# Reshaping an antibody Fv against MOCS2A

A loop tyrosine stands out on this face of MOCS2A from Neoheterodontei, with acidic residues beside it and a hydrophobic patch nearby. All structures and outcomes here come from computation, with no experiment behind them.

Target: MGELVKITVLFFAKSRELVGNKSSELEVKSDVRPTDLLQSIISKHNSLQILSGSLLLSINEDYVDINSEEIVSLKSGDTVAVIPPISGG

Starting Fv: VH: QVQLVQSGSEVKKPGASVKVSCKASGYKFSSRINSWVRQAPGQGLEWMGWILAVVGATKYGNNLQGRVTVTTDTSTATAYMEVRSLTSDDTAVYYCARDNLVLDLFAMDVWGQGTLVTVSS VL: DVVMTQSPLSLPVTLGQPASISCRSSQSLDDDELEDLVNWFQQRPGQSPRRLIYKLSERDSGVPDRFSGSGSGTTFTLKISRVEAEDVGIYYCMQPLDYRLTFGQGTKVEIK

Numbering runs sequentially along each chain, without an antibody scheme. Binder residues are marked heavy or light; unmarked ones, like that tyrosine, Tyr63, belong to the target. Each candidate is built on the best design so far, the parent sequence.

## Heavy L52W, V102L and L103I

Heavy Leu52 in CDR-H2 rests on Tyr63. In CDR-H3, heavy Val102 meets Phe12, Tyr63 and Ile83, while heavy Leu103 meets Phe12, Glu61 and Ala81. Against the parent sequence, this candidate is predicted to bind far more weakly, and it is dropped. No reliable pose emerges. The indole may be too bulky, or the altered branching may fit poorly.

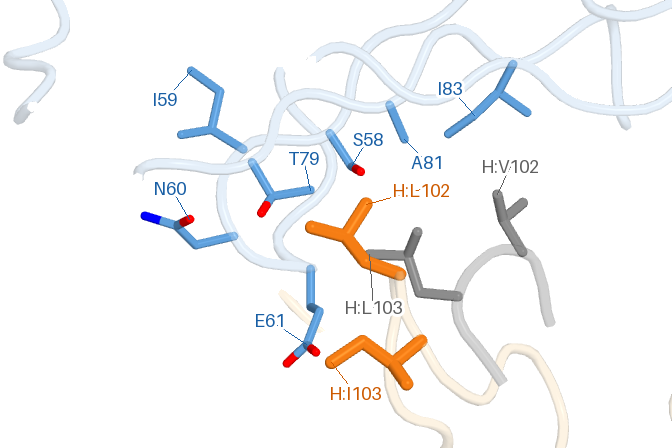
Heavy V102L and L103I are laid onto the earlier pose near Glu61, Ala81 and Ile83, with old side chains gray, new ones orange and target residues blue. These views use one predicted model apiece and draw its polar contacts as dashes; only those that persist from model to model count as bonds in the text.

## Heavy S31G and R32K

In CDR-H1, heavy Ser31 touches Asp62 and hydrogen-bonds to the Tyr63 backbone. Heavy Arg32 lies against Glu61, bonds to its backbone and salt-bridges Asp62. Of the two designs, the better predicted binder is the candidate, which becomes the parent sequence.

Heavy Gly31 keeps the backbone-to-backbone bond, and heavy Lys32 keeps both polar links. Heavy Asn100 loses its bonds to Glu61 and Tyr63, and heavy Phe106 leaves Glu61, so the contacts do not explain the gain.

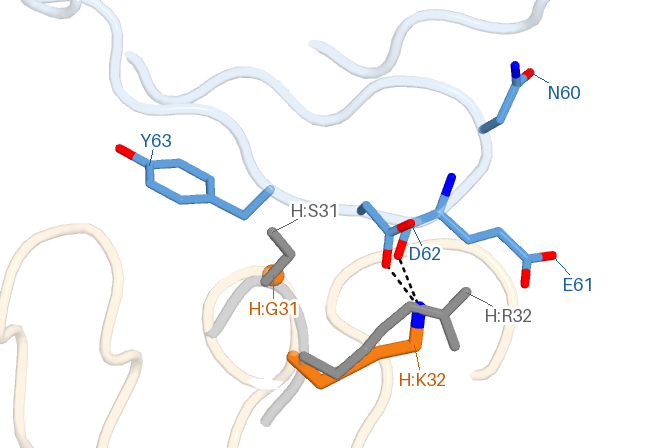
Heavy S31G and R32K are shown beside Glu61, Asp62 and Tyr63.

## Heavy G31H, K32N and V54L

These swaps replace both new CDR-H1 residues, with their links to Glu61, Asp62 and Tyr63, and heavy Val54, which lies along Tyr63, Val64 and Asp65. The computed binding call is a large loss, so the parent sequence stays. The complex cannot be placed with confidence. Asparagine cannot supply the salt bridge, though either enlarged side chain could also be responsible.

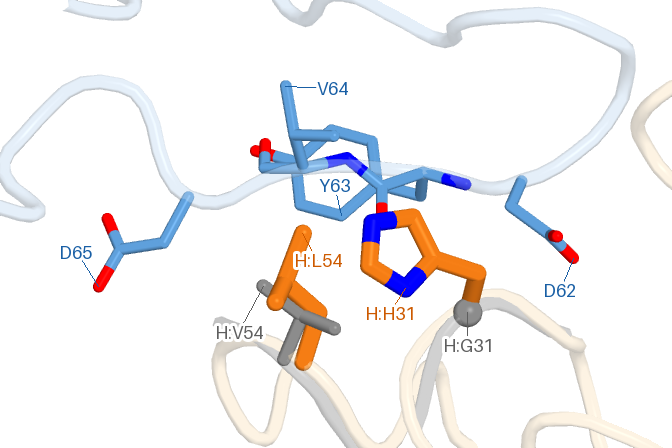
Heavy V54L and G31H are laid onto the earlier pose along Asp62, Tyr63, Val64 and Asp65.

## Heavy G31N and L52Y

Both positions engage Tyr63, heavy Gly31 through its backbone and heavy Leu52 through packing. The predicted effect on binding is a steep reduction, and neither swap is kept. There is no trustworthy pose to inspect, but crowding around Tyr63 is plausible, since both residues grow.

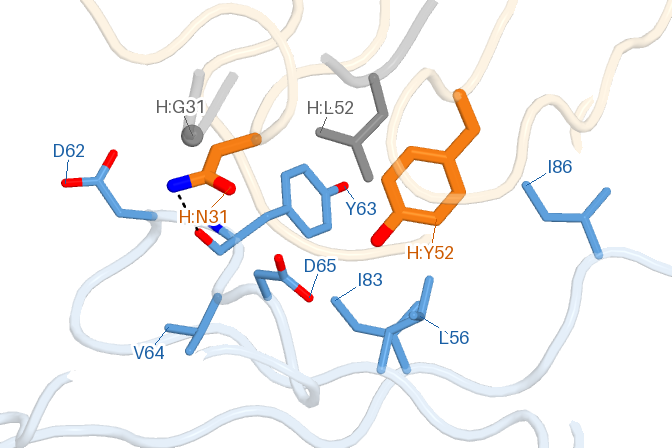
Heavy G31N and L52Y appear with Leu56, Asp62, Tyr63 and Ile86.

## Heavy W50I and V102P, light D32E

Heavy Trp50 in CDR-H2 leans on Ile86, heavy Val102 covers Phe12 and Ile83, and light Asp32 in CDR-L1 makes a backbone hydrogen bond to Arg16. Modelled affinity improves over the parent sequence, and all three swaps carry forward.

Heavy Pro102 keeps the valine's partners and may stiffen the loop, while light Glu32 has no stable contact. Heavy Ile50 only grazes Ile86, but heavy Leu52 now reaches Leu56 and Ile86, and heavy Val55 meets Asp65. Removing the indole may let CDR-H2 settle closer, though this candidate cannot apportion credit.

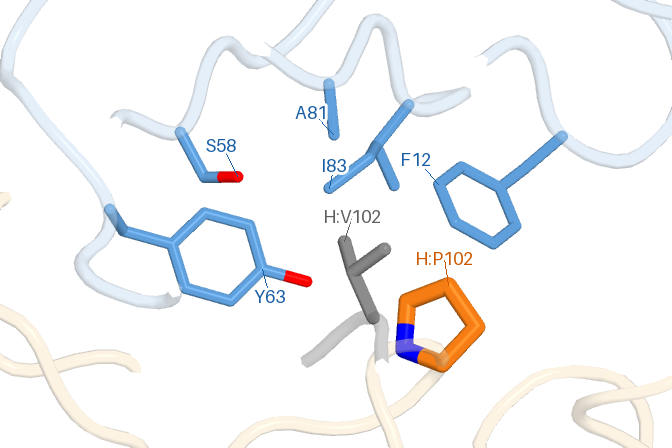
Heavy V102P is shown among Phe12, Tyr63 and Ile83.

## Heavy N34I

Heavy Asn34 in CDR-H1 makes no lasting contact with the target. With N34I, the Fv is predicted to bind more tightly, and the swap joins the parent sequence. The isoleucine makes no such contact either, so the effect is presumably indirect, perhaps through better packing beneath the binding loops.

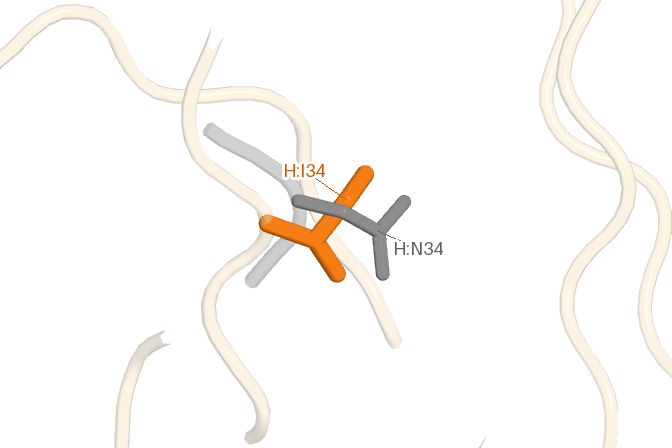
Heavy N34I is shown with no target residue close enough to draw.

## Light E35D

Light Glu35 in CDR-L1 also lacks a steady target partner. Set against the parent sequence, E35D is equivalent in predicted binding and is not adopted. Aspartate keeps the charge and likewise finds no partner, so the target probably sees little difference.

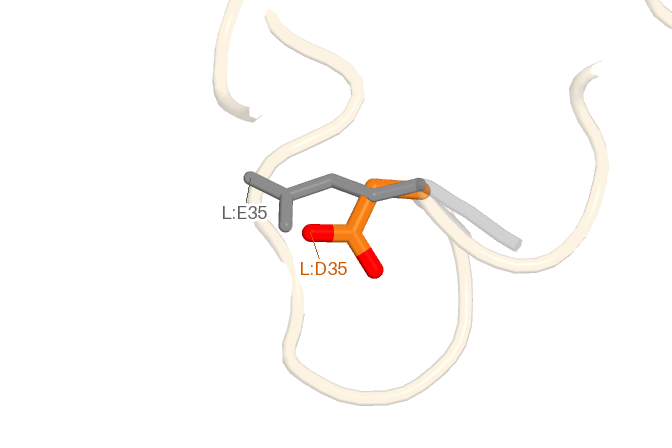
Light E35D appears with no target residue within drawing range.

## Heavy G31Y, L52I and L101F

Heavy Gly31 and heavy Leu101, in CDR-H3, both hydrogen-bond to Tyr63 through their backbones, while heavy Leu52 spans Leu56, Tyr63 and Ile86. The better predicted binder is by far the parent sequence, which is retained. The candidate finds no convincing pose. Two added rings and a β-branched side chain may disturb the fit around Tyr63.

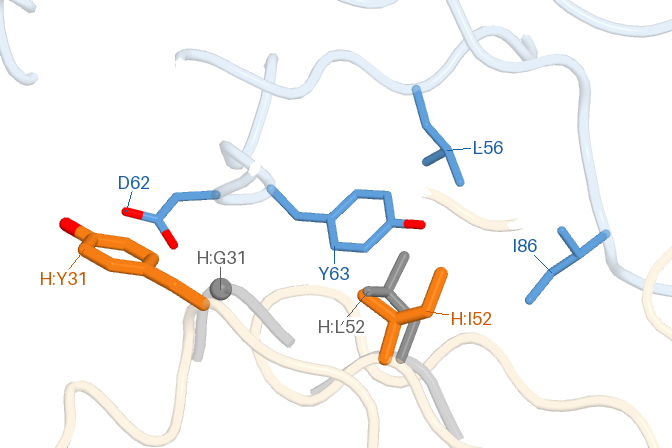
Heavy L52I and G31Y are drawn with Leu56, Asp62, Tyr63 and Ile86.

## Heavy I50W, V55S and L101G

In the current parent sequence, heavy Ile50 sits against Ile86, heavy Val55 brushes Asp65, and the heavy Leu101 backbone bonds to Tyr63. The computed call is a loss of binding strength, and the candidate is set aside.

Heavy Trp50 still meets Ile86, but heavy Ser55 has no steady partner and heavy Gly101 only skims Glu61 and Tyr63. Although heavy Pro102 gains contacts, heavy Leu52 loses Ile86, heavy Leu103 loses Ile83 and heavy Asn100 loses its bond to the Glu61 backbone, present again in the parent sequence. Bulk in CDR-H2 and slack in CDR-H3 could both contribute.

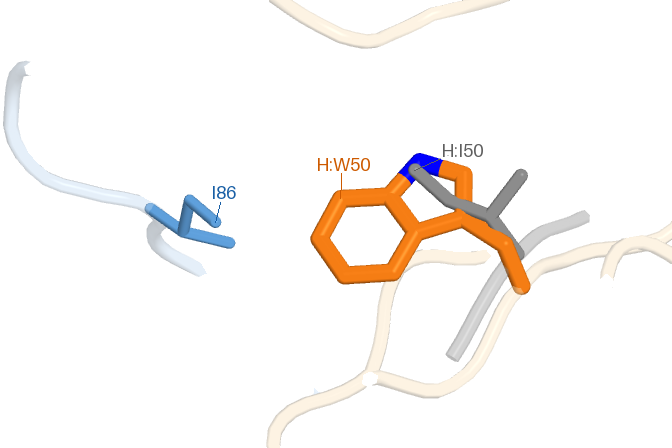
Heavy I50W is shown next to Ile86.

## Heavy G31N and K59Y

Heavy Gly31 pairs with the Tyr63 backbone, and heavy Lys59 in CDR-H2 lies against Ile86. The modelled effect on binding is a large reduction, leaving the parent sequence in place. No dependable pose results. Suspicion falls on heavy Asn31, shared with an earlier large loss, but it is never tested alone.

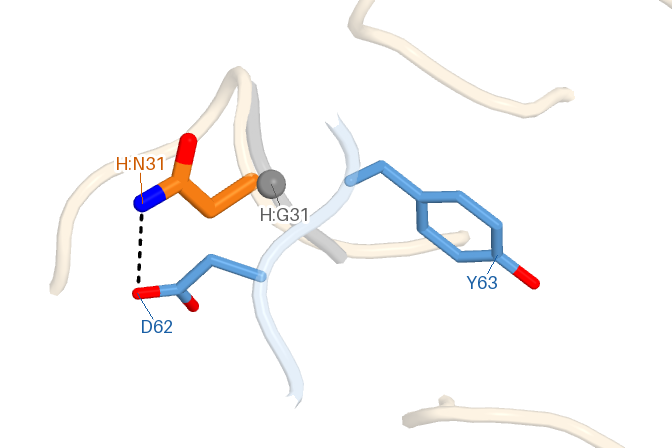
Heavy G31N is shown beside Asp62 and Tyr63.

## Heavy L52M and L103G

Heavy Leu52 contacts Leu56, Tyr63 and Ile86, and heavy Leu103 contacts Phe12, Glu61 and Ile83. Computed affinity declines relative to the parent sequence, so both swaps are discarded. Heavy Met52 preserves the leucine's partners, whereas heavy Gly103 holds none. Lost hydrophobic cover over Phe12 and Ile83 is the likelier cause, although the methionine is not cleared.

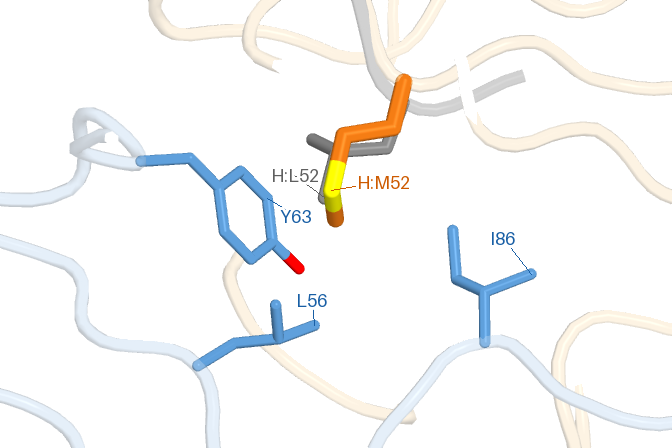
Heavy L52M appears among Leu56, Tyr63 and Ile86.

## Heavy I50W

Here heavy Ile50, which touches Ile86, reverts to tryptophan alone. With I50W, the Fv is expected to bind less tightly, so isoleucine stays.

The tryptophan still contacts Ile86, while heavy Val54 picks up Tyr63 and heavy Leu105 picks up Glu61. However, heavy Leu52 loses Leu56 and Ile86, the very contacts it gained when the indole first left. The smaller side chain probably helps by letting this neighbour reach the target.

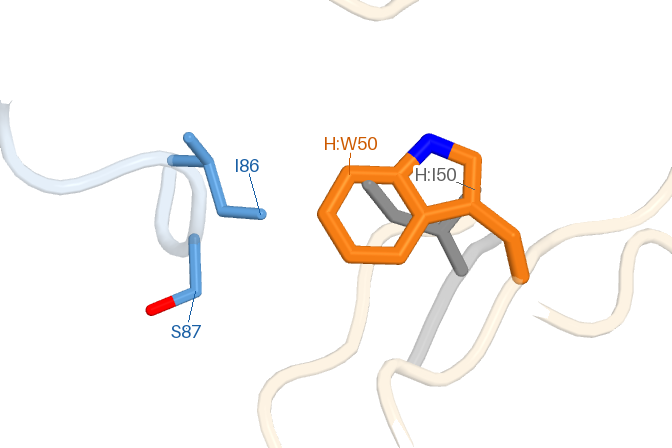
Heavy I50W is drawn with Ile86 and Ser87.

## Heavy A57T

Heavy Ala57 in CDR-H2 makes only glancing contact with Ile86. Compared with the parent sequence, A57T is predicted to bind about equally well and is not carried forward. Threonine does rest more fully on Ile86, but extra contact with an already well-covered residue seems to add little.

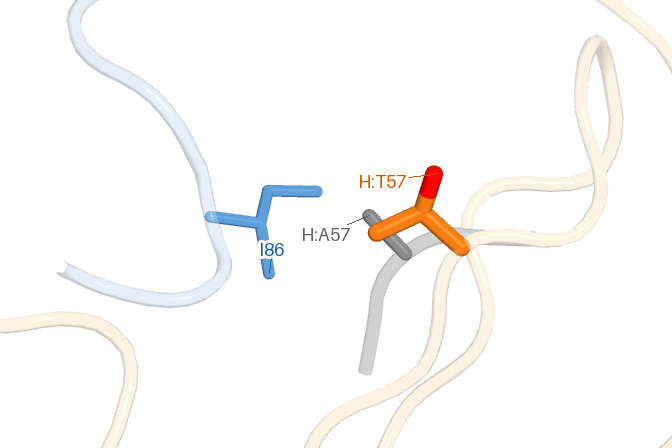
Heavy A57T is shown beside Ile86.

## Heavy S30I, I33F and L101G

All three positions face Tyr63: in CDR-H1, heavy Ser30 grazes it and heavy Ile33 presses against it, while the heavy Leu101 backbone bonds to it. Of the two designs, the parent sequence is the better predicted binder and remains in use.

Heavy Phe33 reaches both Tyr63 and Ile86, heavy Ile30 has no stable contact, and heavy Gly101 loses the hydrogen bond. Heavy Val54 and heavy Pro102 gain packing, but heavy Ile50 and heavy Leu52 leave Ile86, and heavy Asn100 releases Glu61. Both L101G candidates lose the same CDR-H3 bonds, suggesting that glycine loosens the loop.

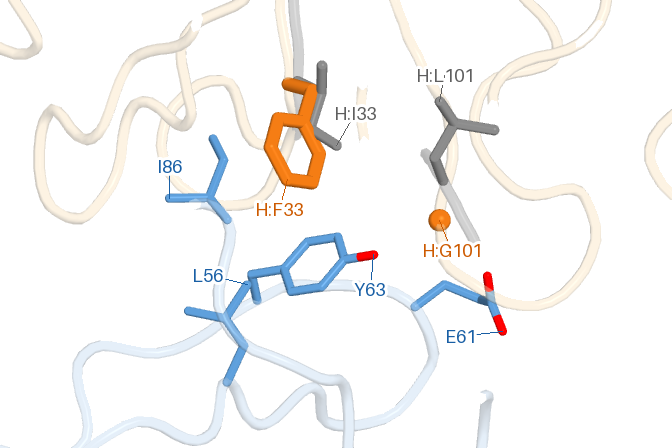
Heavy I33F and L101G appear with Leu56, Glu61, Tyr63 and Ile86.

## Heavy G31E and L103G

Heavy Gly31 bonds to the Tyr63 backbone, and heavy Leu103 covers Phe12, Glu61 and Ile83. The predicted binding call is a large loss, and the parent sequence stands.

Heavy Glu31 keeps the backbone bond but puts its negative charge against Asp62, while heavy Gly103 scarcely reaches Phe12, Tyr63 and Ile83. CDR-H2 gains some contacts, but heavy Leu52 loses Leu56, and heavy Asn100 and heavy Leu101 lose their hydrogen bonds. Charge repulsion probably compounds the missing leucine.

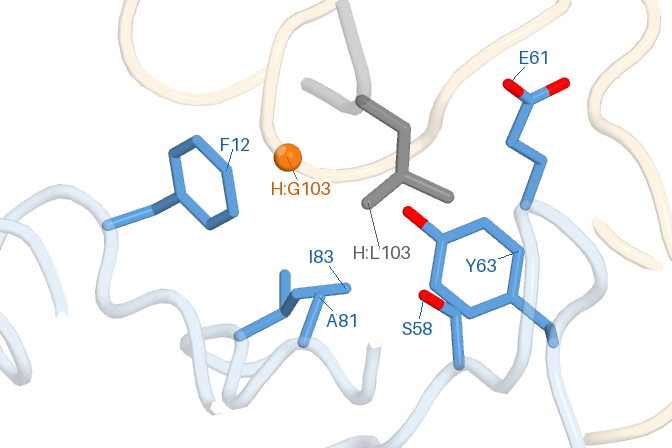
Heavy L103G is shown with Phe12, Glu61, Tyr63 and Ile83.

## Heavy S31G, R32K, N34I, W50I and V102P with light D32E

The best design overall is the candidate that added heavy N34I. It carries these six swaps, has a confidently modelled interface and is predicted to bind far better than the starting Fv.

Final Fv: VH: QVQLVQSGSEVKKPGASVKVSCKASGYKFSGKIISWVRQAPGQGLEWMGIILAVVGATKYGNNLQGRVTVTTDTSTATAYMEVRSLTSDDTAVYYCARDNLPLDLFAMDVWGQGTLVTVSS VL: DVVMTQSPLSLPVTLGQPASISCRSSQSLDDEELEDLVNWFQQRPGQSPRRLIYKLSERDSGVPDRFSGSGSGTTFTLKISRVEAEDVGIYYCMQPLDYRLTFGQGTKVEIK

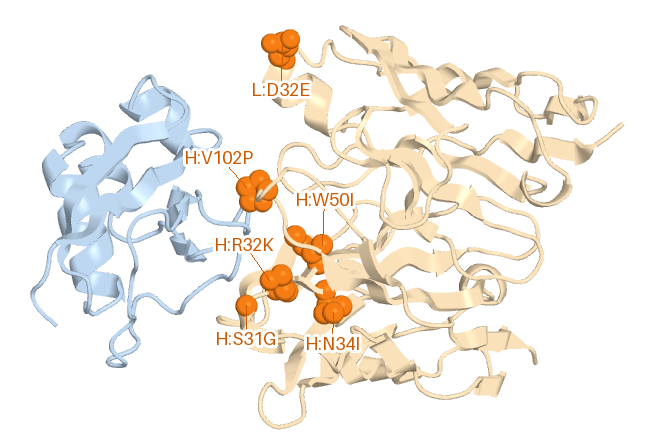
The whole final complex shows the target in pale blue, the binder in pale orange and side chains that differ from the start as orange spheres.

The predictions favor a heavy chain that hydrogen-bonds along the Glu61 to Tyr63 loop. That means a small residue at heavy 31, a positive one at heavy 32 facing Asp62, and a CDR-H3 shape that lets heavy Asn100 and heavy Leu101 bond to Glu61 and Tyr63.

Around those bonds, they favor medium-sized aliphatic side chains: heavy Ile33 on Tyr63, heavy Ile50 on Ile86, heavy Leu52 across Leu56, Tyr63 and Ile86, heavy Val54 on Val64 and Asp65, and heavy Pro102 and heavy Leu103 over Phe12 and Ile83. Heavy Ile34 helps without steady contact. Heavy Lys59 and light Tyr99 also flank Ile86, and light Glu33 meets Arg16.

The cleanest predicted warning is against tryptophan at heavy 50. Evidence from combined swaps also argues against larger or acidic residues at heavy 31, aromatics at heavy 52, losing the charge at heavy 32, and glycine at heavy 101 or 103.